# Shaping a nanobody against the BH3125 protein

The target, BH3125 from Bacillales: MKVSSKGEYCLRALIILAKQPERRFTVHELSKHTLVPPPYLEKLLSQLRVLSYITSKRGKGGGYQLSRDARDISMGEVIRQLEGPLAPMSCVSVTSYQSCELEQGCLLKPLWGLVRDTVANVLDQTTLADLIENKLGQRKVK

The starting nanobody: EVQLVESGGGVVQPGGSLRLSCVASRITISNIRMAWYRQTPGNQRDWLATIQIYGNPLYADSVKGRFTVSRDNAKNTVYLQMNSLRPEDTALYYCRDGRYGYWGQGTLVTVSS

A model of the two together, with the target as the first chain:
């Protein structure tokens, strides 16, 4: 799993919206808070809208708003939607499995499977609400 | 293909109760956040309740105290117990997995006198 600049910038935008879920933000307001240039941010917001994380409204008083409750938006879900599978290798992907020529008897596959499961556990137990409430500083990963 | 199948919807009078079920297949729900949503025509889906991996279930204010979410991991099933139903609870009810974001096809609940 790798978080691209696209993924990071989308998460920045979601965090800003989640802090004030009843408020609509313009692209320029979000750009100021996220430090993402408006043209690129518009592209990212369009993707978030297609994925149903945000809604938009045109005209005066319009803008972007979080469309789902932050308590029910897991980071694992968001990253899978934006970046694809959490697995470091396709041979351990739950959703995009691909075999490799060395898979039978492969000594690396158990390692990558453990890495994938560890990452998925952390991300799937972490919500957008947990981020904006700063709960991660109090949680330990075993 | 992950599948979520809701059932238990129907017609009920105001003040009545229903229990919805969501049976999952090709996904094990024991370590996944599971949620219930509802939708009326022309509107987006509204979050109602989430059963967490750990800790207490979470509820939207509109249903807190009336709805209870629970799970049976042995049956790979999530439940929504709905009490004190009101006409505004009339909607199509969906379950959703919190790992991959799959939706069921929904089960209709109608609350009418």
């Amino acid at each position: 799993m790798k978080v691209s600049s696209k993924g990071e910038y989308c998460l920045r935008a979601l965090i800003i919206l989640a802090k004030q879920p009843e408020r609509r933000f313009t692209v320029h307001e979000l750009s100021k808070h996220t430090l993402v240039p408006p043209p690129y941010l518009e592209k990212l917001l369009s993707q978030l809208r297609v994925l149903s994380y945000i809604t938009s409204k045109r005209g005066k008083g319009g803008g972007y708003q979080l469309s789902r409750d932050a308590r029910d938006i897991s980071m694992g879900e968001v990253i899978r939607q934006l970046e694809g599978p959490l697995a470091p290798m396709s041979c351990v992907s739950v959703t995009s499995y691909q075999s490799c020529e060395l898979e039978q008897g492969c000594l690396l596959k158990p390692l990558w499977g453990l890495v994938r499961d560890t990452v998925a556990n952390v991300l799937d137990q972490t919500t957008l609400a947990d981020l904006i409430e700063n709960k991660l500083g109090q949680r330990k990963v075993k | 293909e992950v599948q979520l199948v809701e059932s238990g919807g129907g017609v009920v009078q105001p003040g009545g109760s229903l229990r919805l079920s969501c049976v999952a297949s090709r996904i094990t729900i024991s370590n996944i956040r599971m949620a219930w949503y509802r939708q009326t025509p022309g509107n987006q889906r509204d979050w109602l309740a989430t059963i967490q991996i750990y800790g207490n279930p979470l509820y939207a204010d509109s249903v807190k105290g009336r709805f209870t979410v629970s799970r049976d991991n042995a049956k790979n099933t999530v439940y929504l117990q709905m009490n004190s139903l009101r006409p505004e609870d009339t909607a199509l009810y969906y379950c959703r997995d919190g790992r991959y974001g799959y939706w069921g096809q929904g089960t209709l609940v109608t609350v009418s006198s």

The site centres on the target's Arg68, Asp69, Arg71 and Asp72, where a loop runs into a helix. Nearby, the binder's CDR3 loop faces another charged patch, formed by target Glu77, Arg80 and Asp124. Numbering runs sequentially along each chain and follows no antibody scheme.

All structures and binding effects here are predictions from computer models, not measurements. Each candidate makes one change to the current lead, initially the starting nanobody, and is compared with it.

## The three CDR loops

Problem: Binder Arg99, in CDR3, forms a salt bridge with target Asp124 but lies near the like charge of target Arg80. What does Arg99 to Ile do?

Solution: The candidate scores about level with the current lead, so Arg99 stays. Isoleucine only grazes target Arg80 and Thr95, while binder Ile53 gains contact with target Asp124. Losing the salt bridge may be offset by that contact and by relief from repulsion.

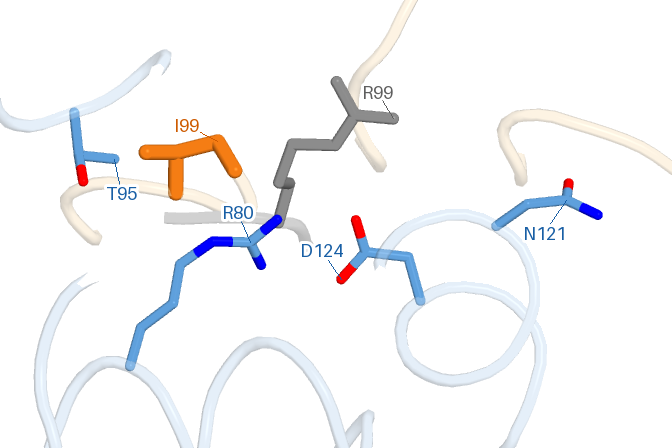
Arg99 to Ile, with the old side chain gray, the new one orange, and target Arg80, Thr95, Asn121 and Asp124 blue. In every panel, a dashed line is a polar contact in that particular model; only those that persist from model to model count as bonds in the text.

Problem: Binder Ala35, in CDR1, just brushes target Asp72. How does Ala35 to Leu fare?

Solution: It scores far below the current lead and is dropped. No reliable binding position emerges, possibly because leucine is too long for the space.

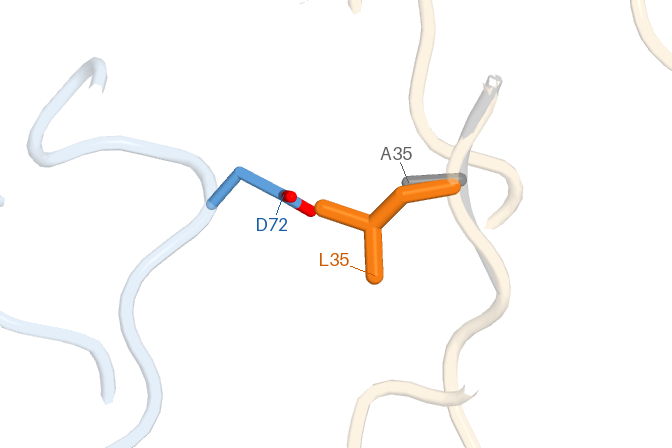
Ala35 to Leu, laid onto the earlier pose beside target Asp72.

Problem: Binder Tyr54, in CDR2, rests against target Gln125. What follows from Tyr54 to Gly?

Solution: Scoring above the current lead, this candidate takes its place. Glycine makes no lasting target contact, and the nanobody shifts. Binder Arg33 now lies against target Asp72, while binder Gln44 meets target Arg49 and hydrogen-bonds to the backbone of target Ile54. Binder Tyr37 loses its hydrogen bond to target Asp72, and binder Trp47 leaves target Arg71 and Asp72. Removing the ring may let the whole binder settle more favorably.

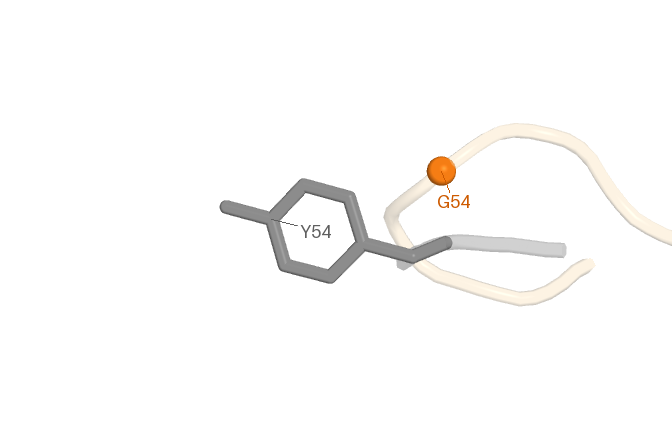
Tyr54 to Gly, with the old binder laid onto the new pose and no target residue near enough to draw.

Problem: With Gly54 in place, binder Ala35 still makes only faint contact with target Asp72. What about Ala35 to Val?

Solution: The candidate scores far above the current lead, and Val35 is carried forward. Valine nestles against target Arg68. Binder Tyr37 also gains contact with target Ser52, and binder Arg96 a hydrogen bond to target Gln81. A compact nonpolar branch probably fills a gap that leucine overfills, although leucine was tried before the pose shifted.

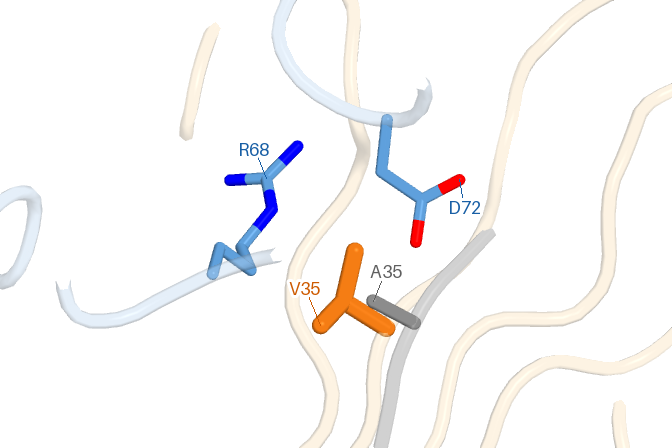
Ala35 to Val, with target Arg68 and Asp72.

Problem: Binder Arg99 now touches target Asp124 and forms a salt bridge with it, while a backbone hydrogen bond links it to the like-charged target Arg80. How does Arg99 to Lys compare?

Solution: The two score about the same, and the current lead stands. Lysine keeps these interactions and adds packing against target Arg80, suggesting that arginine's forked tip is not essential.

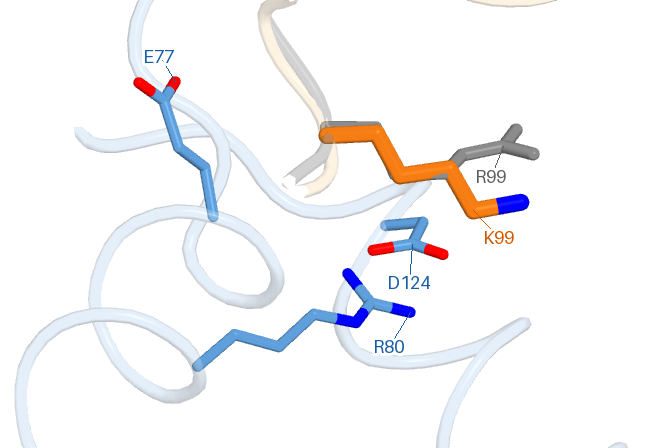
Arg99 to Lys, with target Glu77, Arg80 and Asp124.

## CDR2 and the target's Asp72

Problem: Binder Thr50 sits against target Asp72 and hydrogen-bonds to it. What is the effect of Thr50 to Asp?

Solution: The score falls far below the current lead's, and Thr50 stays. The model cannot place this binder with confidence. A likely cause is that a hydrogen-bond donor becomes a negative charge facing another negative charge.

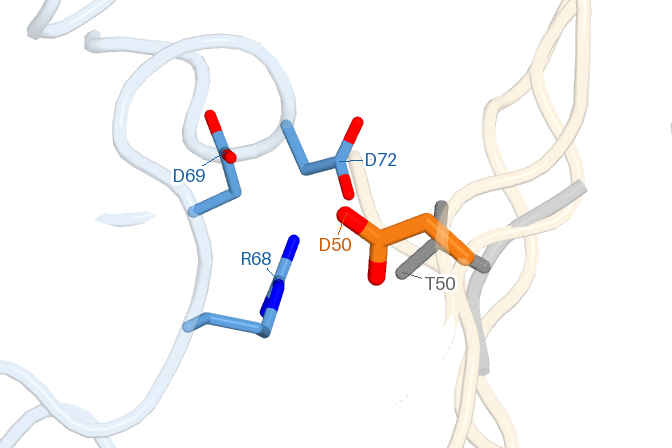
Thr50 to Asp, overlaid on the earlier pose with target Arg68, Asp69 and Asp72.

Problem: Binder Leu58 lies across target Asp69, Arg71 and Asp72. Where does Leu58 to Ala land?

Solution: It lands far below the current lead and is set aside. Its binding position is uncertain, and alanine is presumably too short to cover those residues.

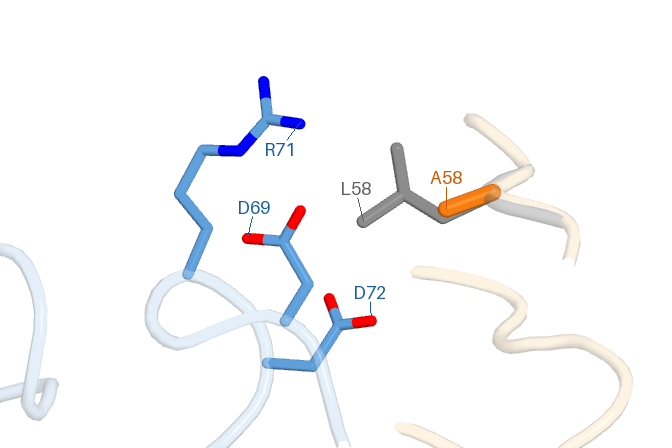
Leu58 to Ala, overlaid on the earlier pose with target Asp69, Arg71 and Asp72.

Problem: Binder Thr50 offers target Asp72 both close contact and a hydrogen bond. What happens with Thr50 to Val?

Solution: Valine scores far below threonine and is not kept. It still touches target Asp72, but the hydrogen bond is gone. Because the two side chains have nearly the same shape, this points to the hydroxyl as the important feature.

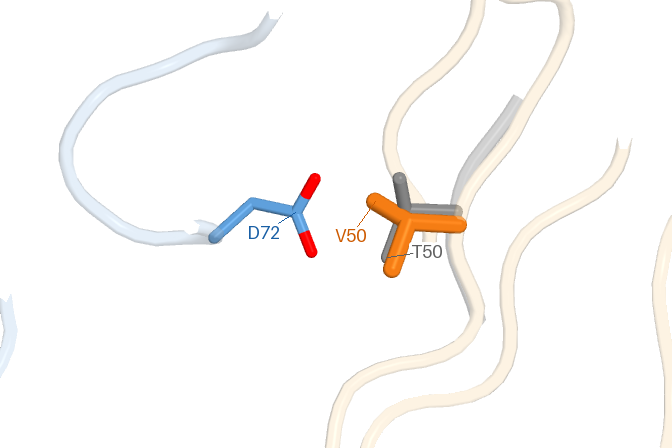
Thr50 to Val, beside target Asp72.

## CDR3 and the neighboring binding face

Problem: Binder Asp97, in CDR3, hardly reaches target Glu77. What comes of Asp97 to Leu?

Solution: This candidate scores far below the current lead, so Asp97 remains. No dependable arrangement is found, and the slight original contact does not explain so large a loss.

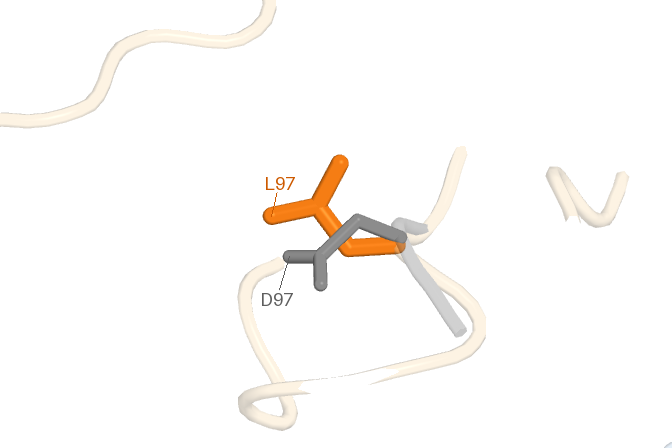
Asp97 to Leu, laid onto the earlier pose with no target residue near enough to draw.

Problem: Back in CDR2, binder Leu58 covers target Asp69, Arg71 and Asp72. How does Leu58 to Gln do?

Solution: With a score far below the current lead's, it is discarded. The model settles on no clear complex. Glutamine has length and polar groups, but may be too flexible to give a firm packing surface.

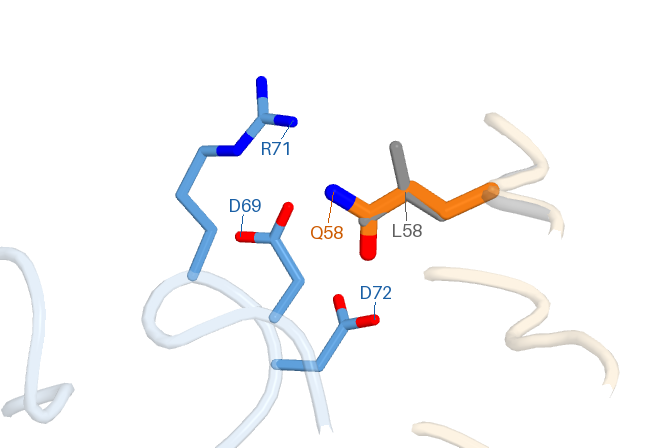
Leu58 to Gln, laid onto the earlier pose with target Asp69, Arg71 and Asp72.

Problem: In CDR1, binder Val35 presses against target Arg68. What does Val35 to Asn bring?

Solution: Asparagine scores far below valine, which stays. The binder's placement becomes unreliable. The two residues are similar in size, so the spot probably needs a nonpolar surface as well as a compact shape.

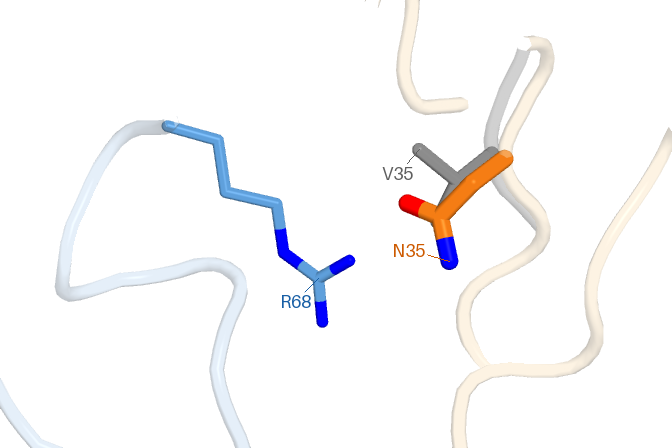
Val35 to Asn, beside target Arg68.

Problem: Binder Arg99 pairs with target Asp124 and has a backbone hydrogen bond to the positively charged target Arg80. What results from Arg99 to Glu?

Solution: The result is far below the current lead, and the change is dropped. No convincing pose forms. Repulsion from target Asp124 may outweigh any attraction to target Arg80. Since isoleucine is tolerated in the starting design, avoiding a negative charge seems more important than keeping a positive one.

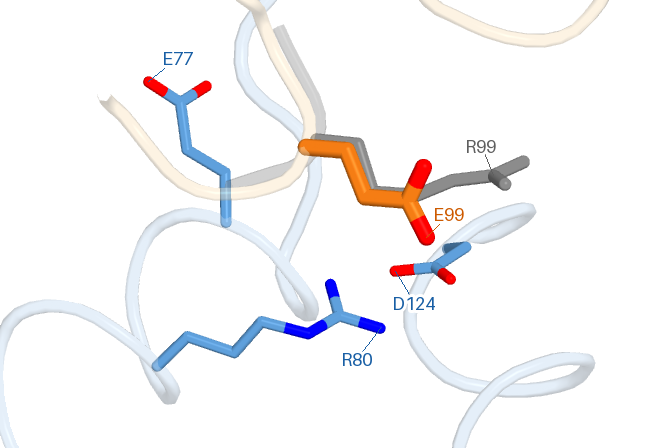
Arg99 to Glu, with target Glu77, Arg80 and Asp124.

Problem: Binder Asp97 only skims target Glu77, another acid. How does Asp97 to Lys turn out?

Solution: It scores far below the current lead and is rejected, with no trustworthy pose. Again the contacts give no explanation. With both leucine and lysine faring poorly, aspartate may be supporting the shape of CDR3 itself.

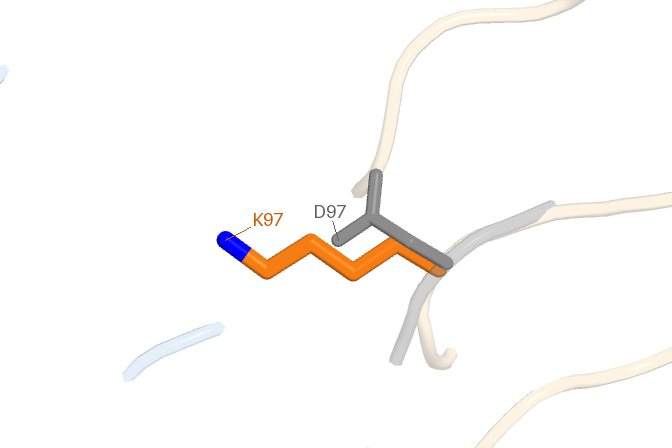
Asp97 to Lys, overlaid on the earlier pose with no target residue close enough to show.

## Around the target's Arg71

Problem: Binder Arg33, in CDR1, hydrogen-bonds to the backbone of target Arg71 and leans on target Asp72. What does Arg33 to Thr do?

Solution: The candidate scores below the current lead, so Arg33 is retained. Threonine holds no consistent target contact, probably because it lacks arginine's reach.

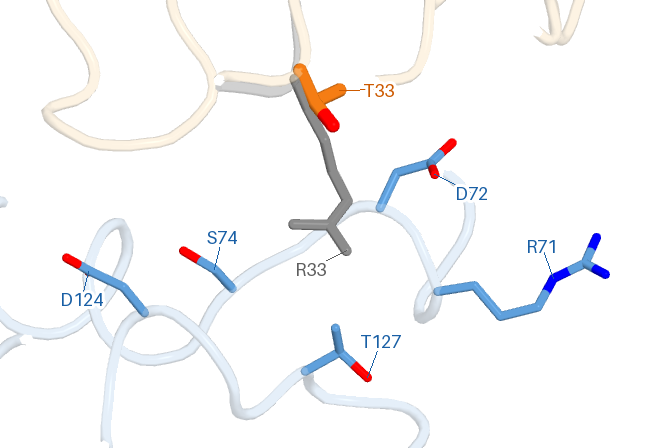
Arg33 to Thr, with target Arg71, Asp72, Ser74, Asp124 and Thr127.

Problem: Binder Leu58 sets a nonpolar side chain against target Asp69, Arg71 and Asp72. What happens with Leu58 to His?

Solution: This candidate scores above the current lead and replaces it. Histidine rests on target Arg71 and Asp72 and hydrogen-bonds to both. Binder Trp47 gains contact with target Asp69, and binder Gln52 hydrogen-bonds to the backbone of target Arg71. The rigid polar ring seems to combine packing and hydrogen bonding in a way that alanine, glutamine and leucine cannot.

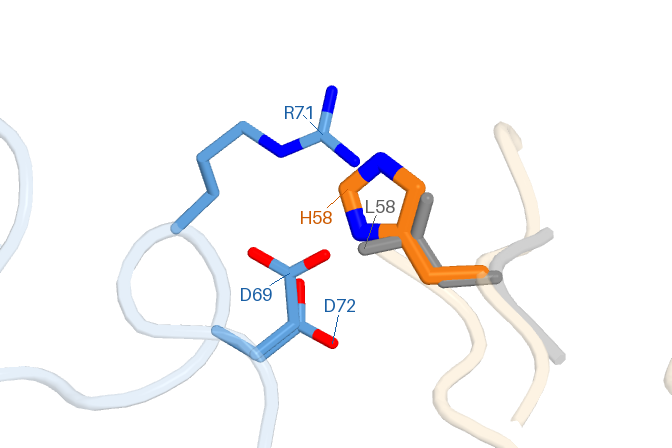
Leu58 to His, with target Asp69, Arg71 and Asp72.

## The whole interface

The best design carries Ala35 to Val, Tyr54 to Gly and Leu58 to His. It scores far above the starting nanobody, and its interface is predicted with confidence.

Its sequence: EVQLVESGGGVVQPGGSLRLSCVASRITISNIRMVWYRQTPGNQRDWLATIQIGGNPHYADSVKGRFTVSRDNAKNTVYLQMNSLRPEDTALYYCRDGRYGYWGQGTLVTVSS

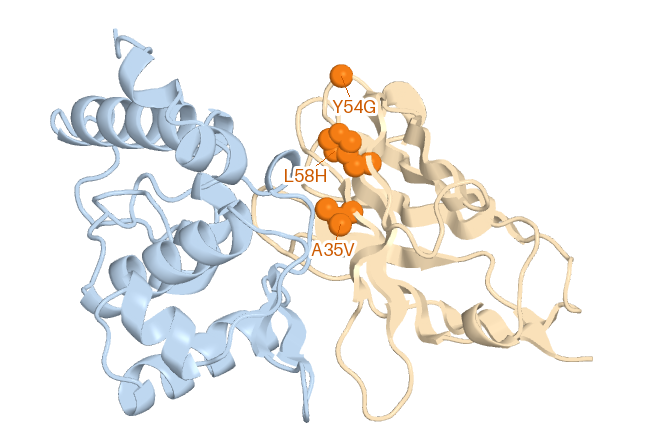
The final complex, with the target pale blue, the binder pale orange and side chains that differ from the start as orange spheres.

Around target Arg71 and Asp72, the predictions favor close packing combined with hydrogen bonds: a small hydroxyl at binder position 50, a polar ring at 58 and arginine's reach at 33. Against target Arg68, they favor compact, nonpolar valine at binder position 35. At binder position 54, glycine is preferred to tyrosine.

In CDR3, they favor keeping Asp97, and accept arginine or lysine at 99, opposite target Asp124. The modelled interface also includes a salt bridge from binder Arg96 to target Glu77, and contacts from binder Tyr100 and framework residues Tyr37, Gln44, Trp47 and Trp103, though no candidate tests these.

The predictions argue against acids at binder positions 50 and 99, losing the hydroxyl at 50, leucine or asparagine at 35, alanine or glutamine at 58, threonine at 33, and leucine or lysine at 97.